Varying a nanobody against an anti-sigma factor antagonist

The target is an anti-sigma factor antagonist from the Terrabacteria group: MNINEDWERKMNITEKEHNGVVVFTLEGRIDTQGAVDLDLALQTSATEGHNQMVLDMAEVKYINSSALRTLADIVTQNRDNGGDLKLAALSQKVKRVFEIIGFDNFFEIYENIDSAVAAFKAG

The starting binder is a nanobody, numbered sequentially along its chain: QLQLVESGGGLVQAGGSMRLSCAASGTISDFAMGWHRQAPGKQRELVAKIIVDLTSYDDSVKGRFTISRDNTKNTVYLQMNSLKVEDTAVYYCAALDLDDYDLTYWGQGTQVTVSS

This is the structural model for those sequences.
Amino acid sequence: MNINEDWERKMNITEKEHNGVVVFTLEGRIDTQGAVDLDLALQTSATEGHNQMVLDMAEVKYINSSALRTLADIVTQNRDNGGDLKLAALSQKVKRVFEIIGFDNFFEIYENIDSAVAAFKAG
Amino acid sequence: QLQLVESGGGLVQAGGSMRLSCAASGTISDFAMGWHRQAPGKQRELVAKIIVDLTSYDDSVKGRFTISRDNTKNTVYLQMNSLKVEDTAVYYCAALDLDDYDLTYWGQGTQVTVSS
């Protein structure tokens, strides 16, 4: 029984819809397992017809290459369907990672959720 | 220690096409790959980048250059079409480790000369 180790490392994902835009609040690590969990949550929402998504990343402490692949796949899929995947409230650490690798050039990144949601309405 | 070797450069007339290759000594799937160029007397500039399947290009080459990669062959390509004299430069392949952002590897470069 290894329950004690797994629950301390699990990323939490919660979801709320705001007028056709779905906001996913993430907490923890988007490591290999976190990327799988994130992909499942976003794909499930996509099968329900949603392609306008915001990730609230204020409590995301870590991101790896598996996570980057998941983000790339989902943003591409959403844009192919006329939507987007917008990112909000990146931590200083994650923001630095995006800037170093140049990943920020591929996403619309906002300081907060409200700005990201509003950007869908403006466009 | 990832080693990168560029090939495919040479002399080409303006309006022509050329394909550069960058062979890596190891697995590149967890690297952001890029092509940079340095013209005589100029600073090295990023030309094209591929991260996972996302690509980006300098405005001066958009619509003319295409970056791609084959992870099974550990090779990155730059297809250059509609070449201009301004594209004359030494072209360098670069690899940035997506899991250790302090690690960037560079090739030795390949010369591309576009004649009018």
């Amino acid at each position: 029984m290894n329950i004690n180790e797994d629950w301390e490392r699990k990323m939490n994902i919660t979801e709320k819809e705001h007028n056709g835009v779905v906001v996913f609040t993430l907490e923890g690590r988007i490591d290999t397992q976190g990327a799988v969990d994130l992909d499942l949550a976003l794909q499930t929402s996509a099968t329900e017809g949603h392609n306008q998504m915001v990730l609230d990343m204020a409590e995301v402490k870590y991101i790896n290459s598996s996570a980057l692949r998941t983000l790339a796949d989902i943003v591409t899929q959403n844009r192919d369907n006329g939507g987007d995947l917008k990112l909000a409230a990146l931590s200083q650490k994650v923001k630095r990672v995006f800037e170093i690798i140049g990943f920020d050039n591929f996403f619309e990144i906002y300081e907060n959720i409200d700005s990201a949601v509003a950007a869908f309405k403006a466009g | 220690q990832l080693q990168l070797v560029e090939s495919g450069g040479g002399l080409v007339q303006a309006g022509g096409s050329m394909r550069l290759s960058c062979a890596a000594s190891g697995t590149i799937s967890d690297f952001a790959m890029g092509w940079h160029r340095q013209a005589p007397g100029k600073q090295r500039e990023l030309v094209a980048k591929i991260i996972v399947d996302l690509t980006s290009y300098d405005d001066s080459v958009k619509g003319r250059f295409t970056i791609s990669r084959d992870n099974t062959k550990n090779t990155v390509y730059l297809q250059m079409n509609s070449l201009k004299v301004e594209d004359t430069a030494v072209y360098y392949c670069a690899a940035l480790d997506l899991d250790d952002y302090d690690l960037t590897y560079w090739g030795q470069g390949t010369q591309v000369t576009v004649s009018s």

All structures and effects described here come from computation, and none from experiment.

Step 1. Relative to the starting design, mutating D to F at position 99 and Y to Q at position 101 makes the predicted interaction far weaker. In the binder's CDR3 loop, D99 hydrogen-bonds to the backbone and side chain of target S65, while Y101 bonds to the backbone of target I63 and rests against V97, I100 and I101. The variant cannot be placed reliably, but phenylalanine cannot make aspartate's bonds, and glutamine probably suits that greasy patch poorly.

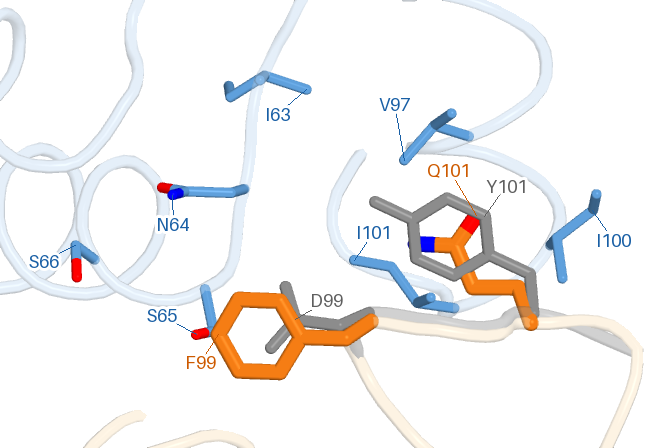
Y to Q at 101 and D to F at 99, overlaid on the earlier pose, with old side chains gray, new ones orange and target residues, including I63, S65, V97 and I100, blue. Here and below, any dashes link polar atoms that lie close in one sampled model; some don't hold up in repeat predictions, and the text doesn't count them.

Step 2. With L to I at position 98 and D to M at position 99, the binder's modelled hold on the target loosens sharply. Binder L98 nestles against target S65, L68 and I101, and where the replacements sit is uncertain. The branching of isoleucine may spoil that fit, or losing the aspartate's hydrogen bonds may be enough.

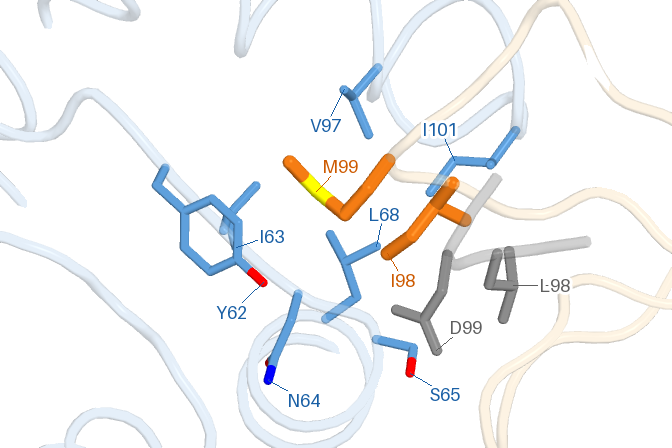
L to I at 98 and D to M at 99, near target S65, L68 and I101.

Step 3. After L to F at position 54 and Y to F at position 101, predicted binding moves steeply downward. Binder L54, in CDR2, lies against target A72, F103 and F106. The variant has no dependable pose, so either extra bulk at 54 or the missing hydroxyl at 101 could be responsible.

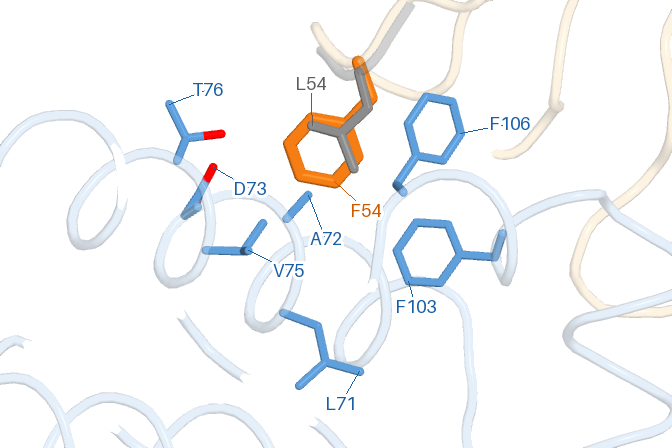
L to F at 54, overlaid on the earlier pose beside target A72, F103 and F106.

Step 4. The complex bearing T to P at position 55 and Y to L at position 101 is likely looser than the starting one. Binder T55 only grazes target F106, but proline could bend CDR2 out of shape. Leucine at 101 stays hydrophobic while giving up the bond to target I63. The new contacts are uncertain, and the two effects cannot be separated.

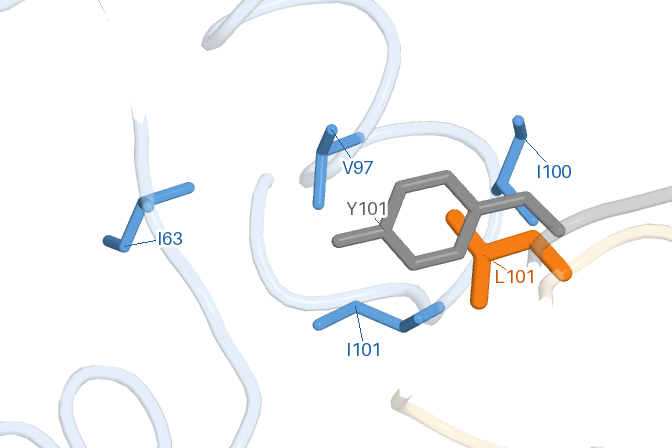
Y to L at 101, with target I63, V97, I100 and I101.

Step 5. With L to F at position 54 introduced alone, predicted affinity falls a long way, and no clear binding position emerges. This mutation is therefore enough to account for a loss like that in step 3. Both side chains are hydrophobic, which suggests that the space among target A72, F103 and F106 is selective about size and shape.

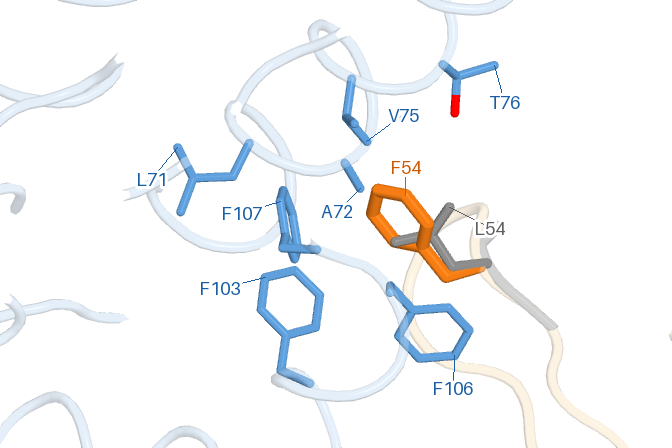
L to F at 54, superimposed on the earlier pose among target A72, V75, F103 and F106.

Step 6. For S to D at position 56 and Y to F at position 101, the computed verdict is worse binding. Binder S56 touches target F106, whereas the aspartate merely brushes target N105. The phenylalanine keeps target V97 and reaches K93, but loses I100, I101 and the bond to I63. Both positions give up hydrophobic neighbours, which plausibly explains the decline.

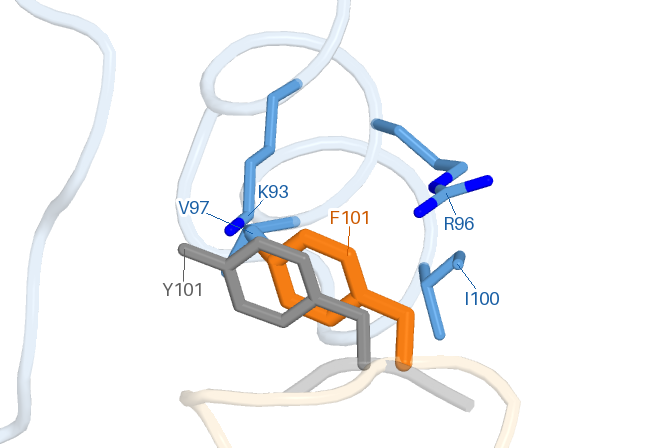
Y to F at 101, with the old binder laid onto the new pose near target K93, V97 and I100.

Step 7. Mutating D to L at position 30 and L to M at position 54 makes the predicted interaction much weaker than in the starting design, still the best design so far. Binder D30, in CDR1, leans on target S65, a polar neighbour that leucine may not suit. Flexible methionine may also fill the space at 54 less neatly. Without a trustworthy pose, both remain guesses.

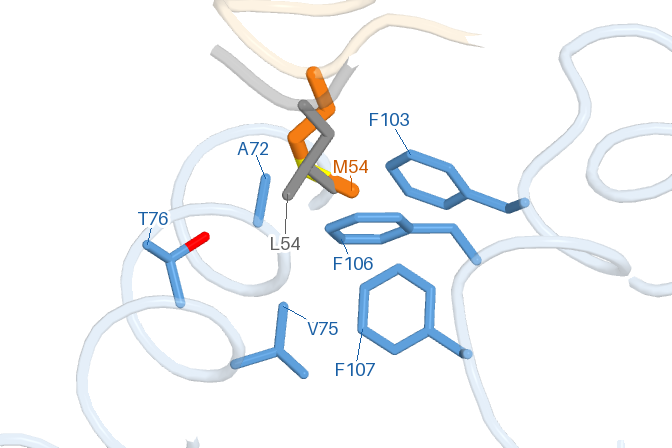
L to M at 54, with target A72, F103 and F106.

Step 8. With S to L at position 56 and Y to L at position 101, the binder's modelled hold tightens, and both mutations are carried forward. Binder L56 keeps target F106 and adds N105, while binder D99 now also presses against target S65. Binder L101 retains target V97 and I100 but lets go of I63 and I101. A larger nonpolar side chain beside target F106 is an appealing explanation, though neither mutation is tested alone. The tyrosine's hydrogen bond appears dispensable here.

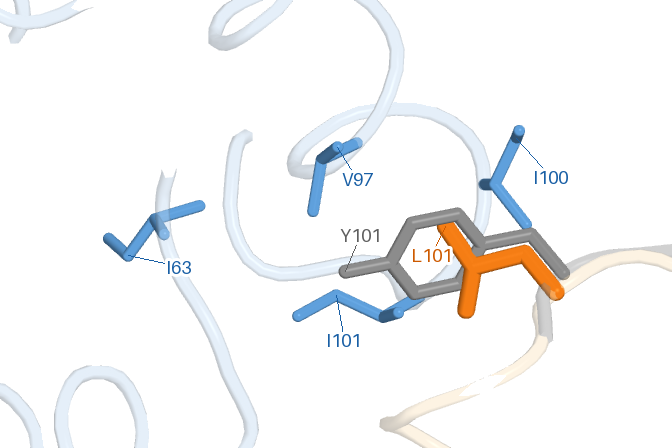
Y to L at 101, beside target I63, V97, I100 and I101.

Step 9. After S to Y at position 29 and I to L at position 51, predicted binding drops far below the best design so far. Binder S29 bonds through its backbone to target R69, and binder I51 sits against target I101, F103 and F106. The variant's placement is unresolved. Tyrosine may crowd CDR1, or the hydrophobic cluster may need the particular shape of isoleucine.

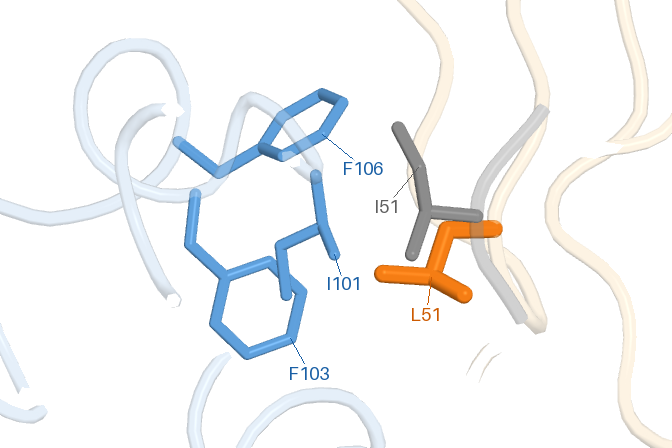
I to L at 51, with target I101, F103 and F106.

Step 10. The complex bearing T to Y at position 55 is likely looser than with the best design so far. The threonine skims target F106, but the tyrosine finds no lasting partner. Elsewhere, binder I51 gains contact with target G102 and binder D30 loses target S65, hinting that the ring shifts the binder without adding useful surface.

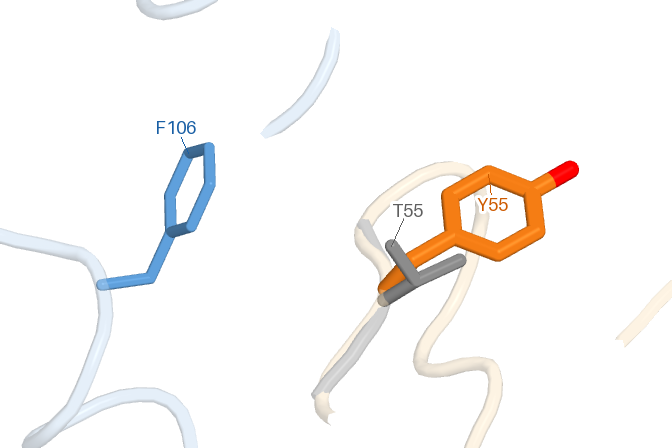
T to Y at 55, with target F106.

Step 11. With L to D at position 54 and L to E at position 101 introduced, expected affinity plunges. These leucines cover two nonpolar target patches, A72, F103 and F106 for the first and V97 and I100 for the second. No reliable pose remains, probably because burying a negative charge on either patch costs it water and offers no partner in return.

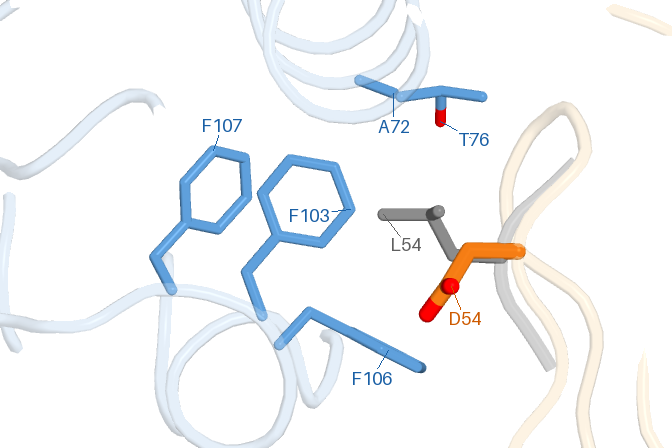
L to D at 54, overlaid on the earlier pose near target A72, F103 and F106.

Step 12. For S to V at position 29 and I to T at position 51, the predicted verdict is much worse binding, with no settled arrangement of the complex. Threonine is smaller and more polar than isoleucine, so it presumably covers target I101, F103 and F106 less well. Valine could also disturb the backbone bond to target R69. As in step 9, the two positions change together, so neither can be singled out.

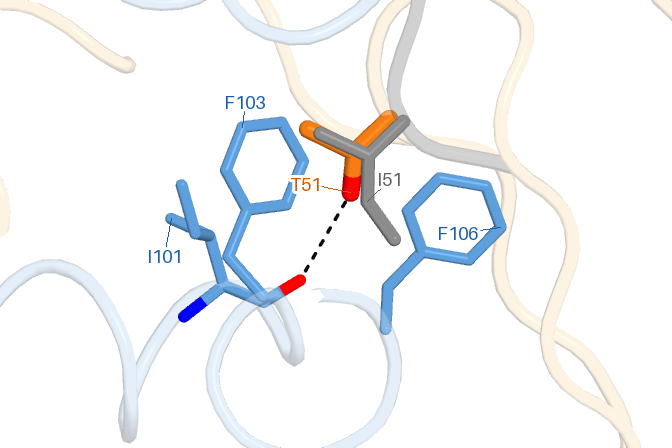
I to T at 51, beside target I101, F103 and F106.

Step 13. Relative to the best design so far, T to P at position 55 and L to E at position 56 make the computed interaction far weaker. Binder L56 lies across target N105 and F106, and glutamate would bring a charge to that aromatic ring. Proline may strain the loop as well, although the modelled structure is too uncertain to tell.

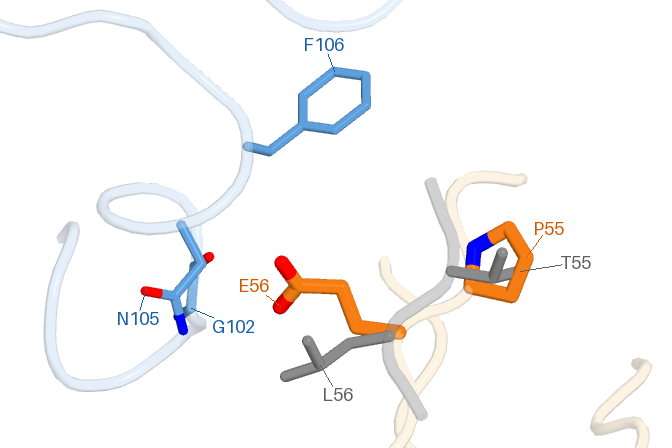
L to E at 56 and T to P at 55, with target G102, N105 and F106.

Step 14. With L to H at position 56 and D to H at position 99, the binder's predicted hold loosens greatly, and its position becomes unclear. Histidine is probably too polar to stand in for leucine against target F106, and may be too bulky to reproduce aspartate's close bonding with target S65.

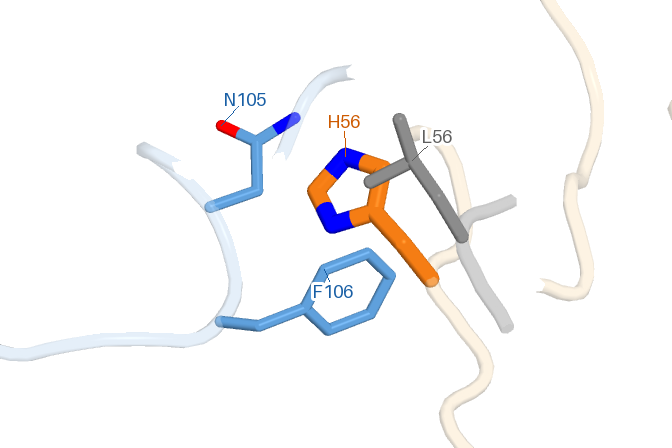
L to H at 56, with target N105 and F106.

Step 15. After L to N at position 56 and L to T at position 101, modelled binding moves sharply downward. Each mutation replaces a leucine with something more polar, one facing target N105 and F106, the other target V97 and I100. The new contacts cannot be read with confidence, but lost hydrophobic cover is a reasonable inference.

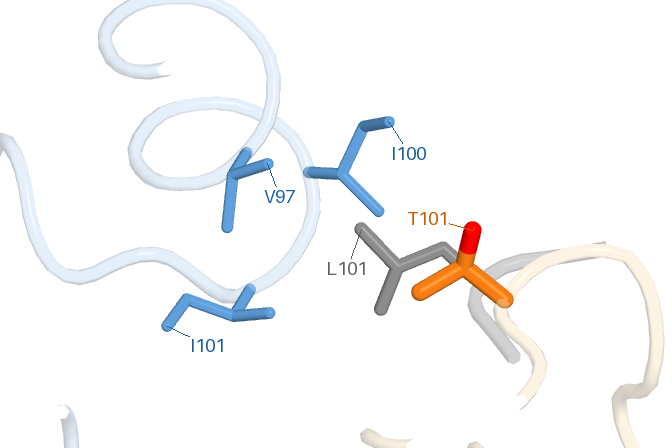
L to T at 101, overlaid on the earlier pose near target V97, I100 and I101.

Step 16. The complex bearing L to Y at position 54 is likely much looser than with the best design so far, and it has no well-defined pose. Tyrosine repeats the result of phenylalanine in step 5, strengthening the idea that an aromatic ring does not fit where leucine meets target A72, F103 and F106.

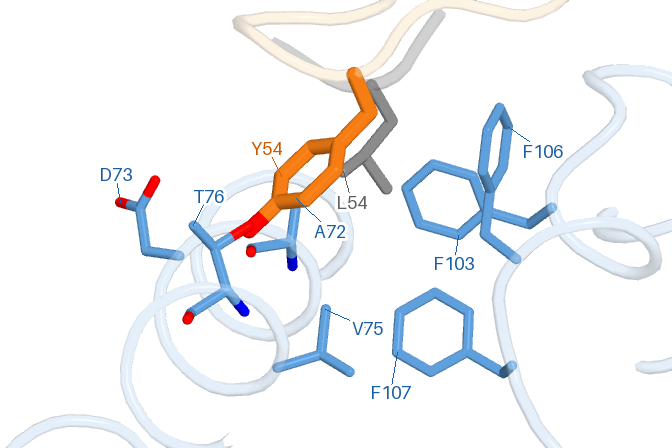
L to Y at 54, superimposed on the earlier pose beside target A72, F103 and F106.

Step 17. With S to D at position 29 and T to A at position 55 introduced, predicted affinity rises, and both mutations are kept. The contacts do not explain the gain: binder D29 makes the same backbone bond to target R69, and binder A55 still only grazes target F106. A negative charge near the arginine might help, as might a smaller side chain at 55.

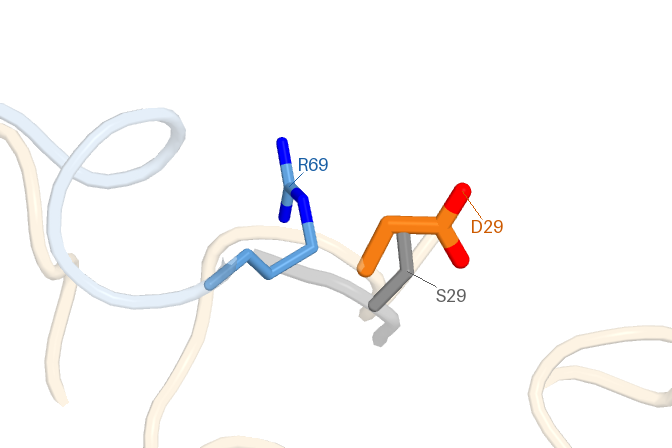
S to D at 29, with target R69.

Step 18. For D to H at position 53, the computed verdict is improved binding, and the mutation is kept. Binder D53, in CDR2, sits close to target D73, putting two negative charges together. The histidine instead rests against target A72 and D73, and hydrogen-bonds to T76 and the backbone of A72. It probably helps both by removing a repulsion and by adding favourable contacts.

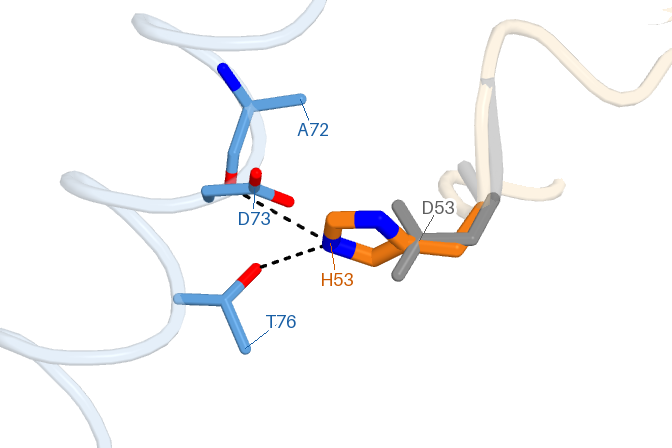
D to H at 53, with target A72, D73 and T76.

The best design overall carries D29, H53, A55, L56 and L101, and is predicted to bind far better than the start, with a confidently modelled interface. Its sequence is: QLQLVESGGGLVQAGGSMRLSCAASGTIDDFAMGWHRQAPGKQRELVAKIIVHLALYDDSVKGRFTISRDNTKNTVYLQMNSLKVEDTAVYYCAALDLDDLDLTYWGQGTQVTVSS

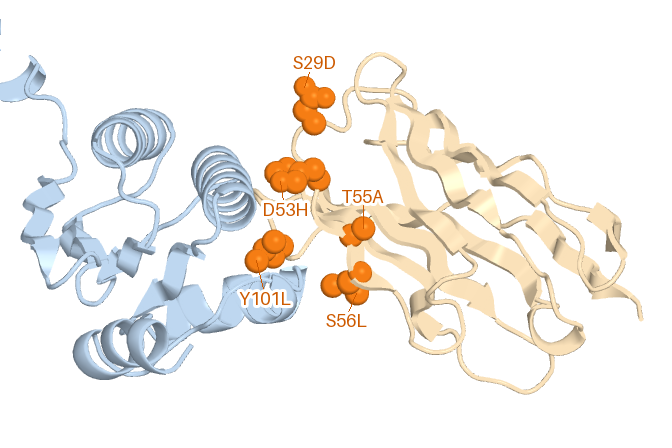
The whole final complex, with the target pale blue, the binder pale orange and the side chains that differ from the start as orange spheres.

What does this target want from a binder? The predictions favour aliphatic side chains over its largely helical, hydrophobic surface. From CDR2, binder I51, L54 and L56 together cover target F103 and F106. From CDR3, binder L96, L98 and L101 cover target L68, V97, I100 and I101. The evidence is clearest for leucine at 54, where either aromatic replacement alone causes a large predicted loss. The preferences at 51, 56, 98 and 101 rest on paired mutations, and the role of 96 on contacts alone.

Around that core, the predictions favour matched polar partners: aspartate at binder position 99 for target S65, and histidine at 53 for target A72, D73 and T76. An acidic CDR1 also seems to suit target R69, which in the final design bonds to the backbone of binder D29 and forms a salt bridge with binder D30. Binder position 55 appears best kept small, without tyrosine or proline. The predictions argue against a negative charge facing target D73, aromatic rings at binder position 54, and charged or polar replacements for the binder's hydrophobic residues at 51, 54, 56 and 101.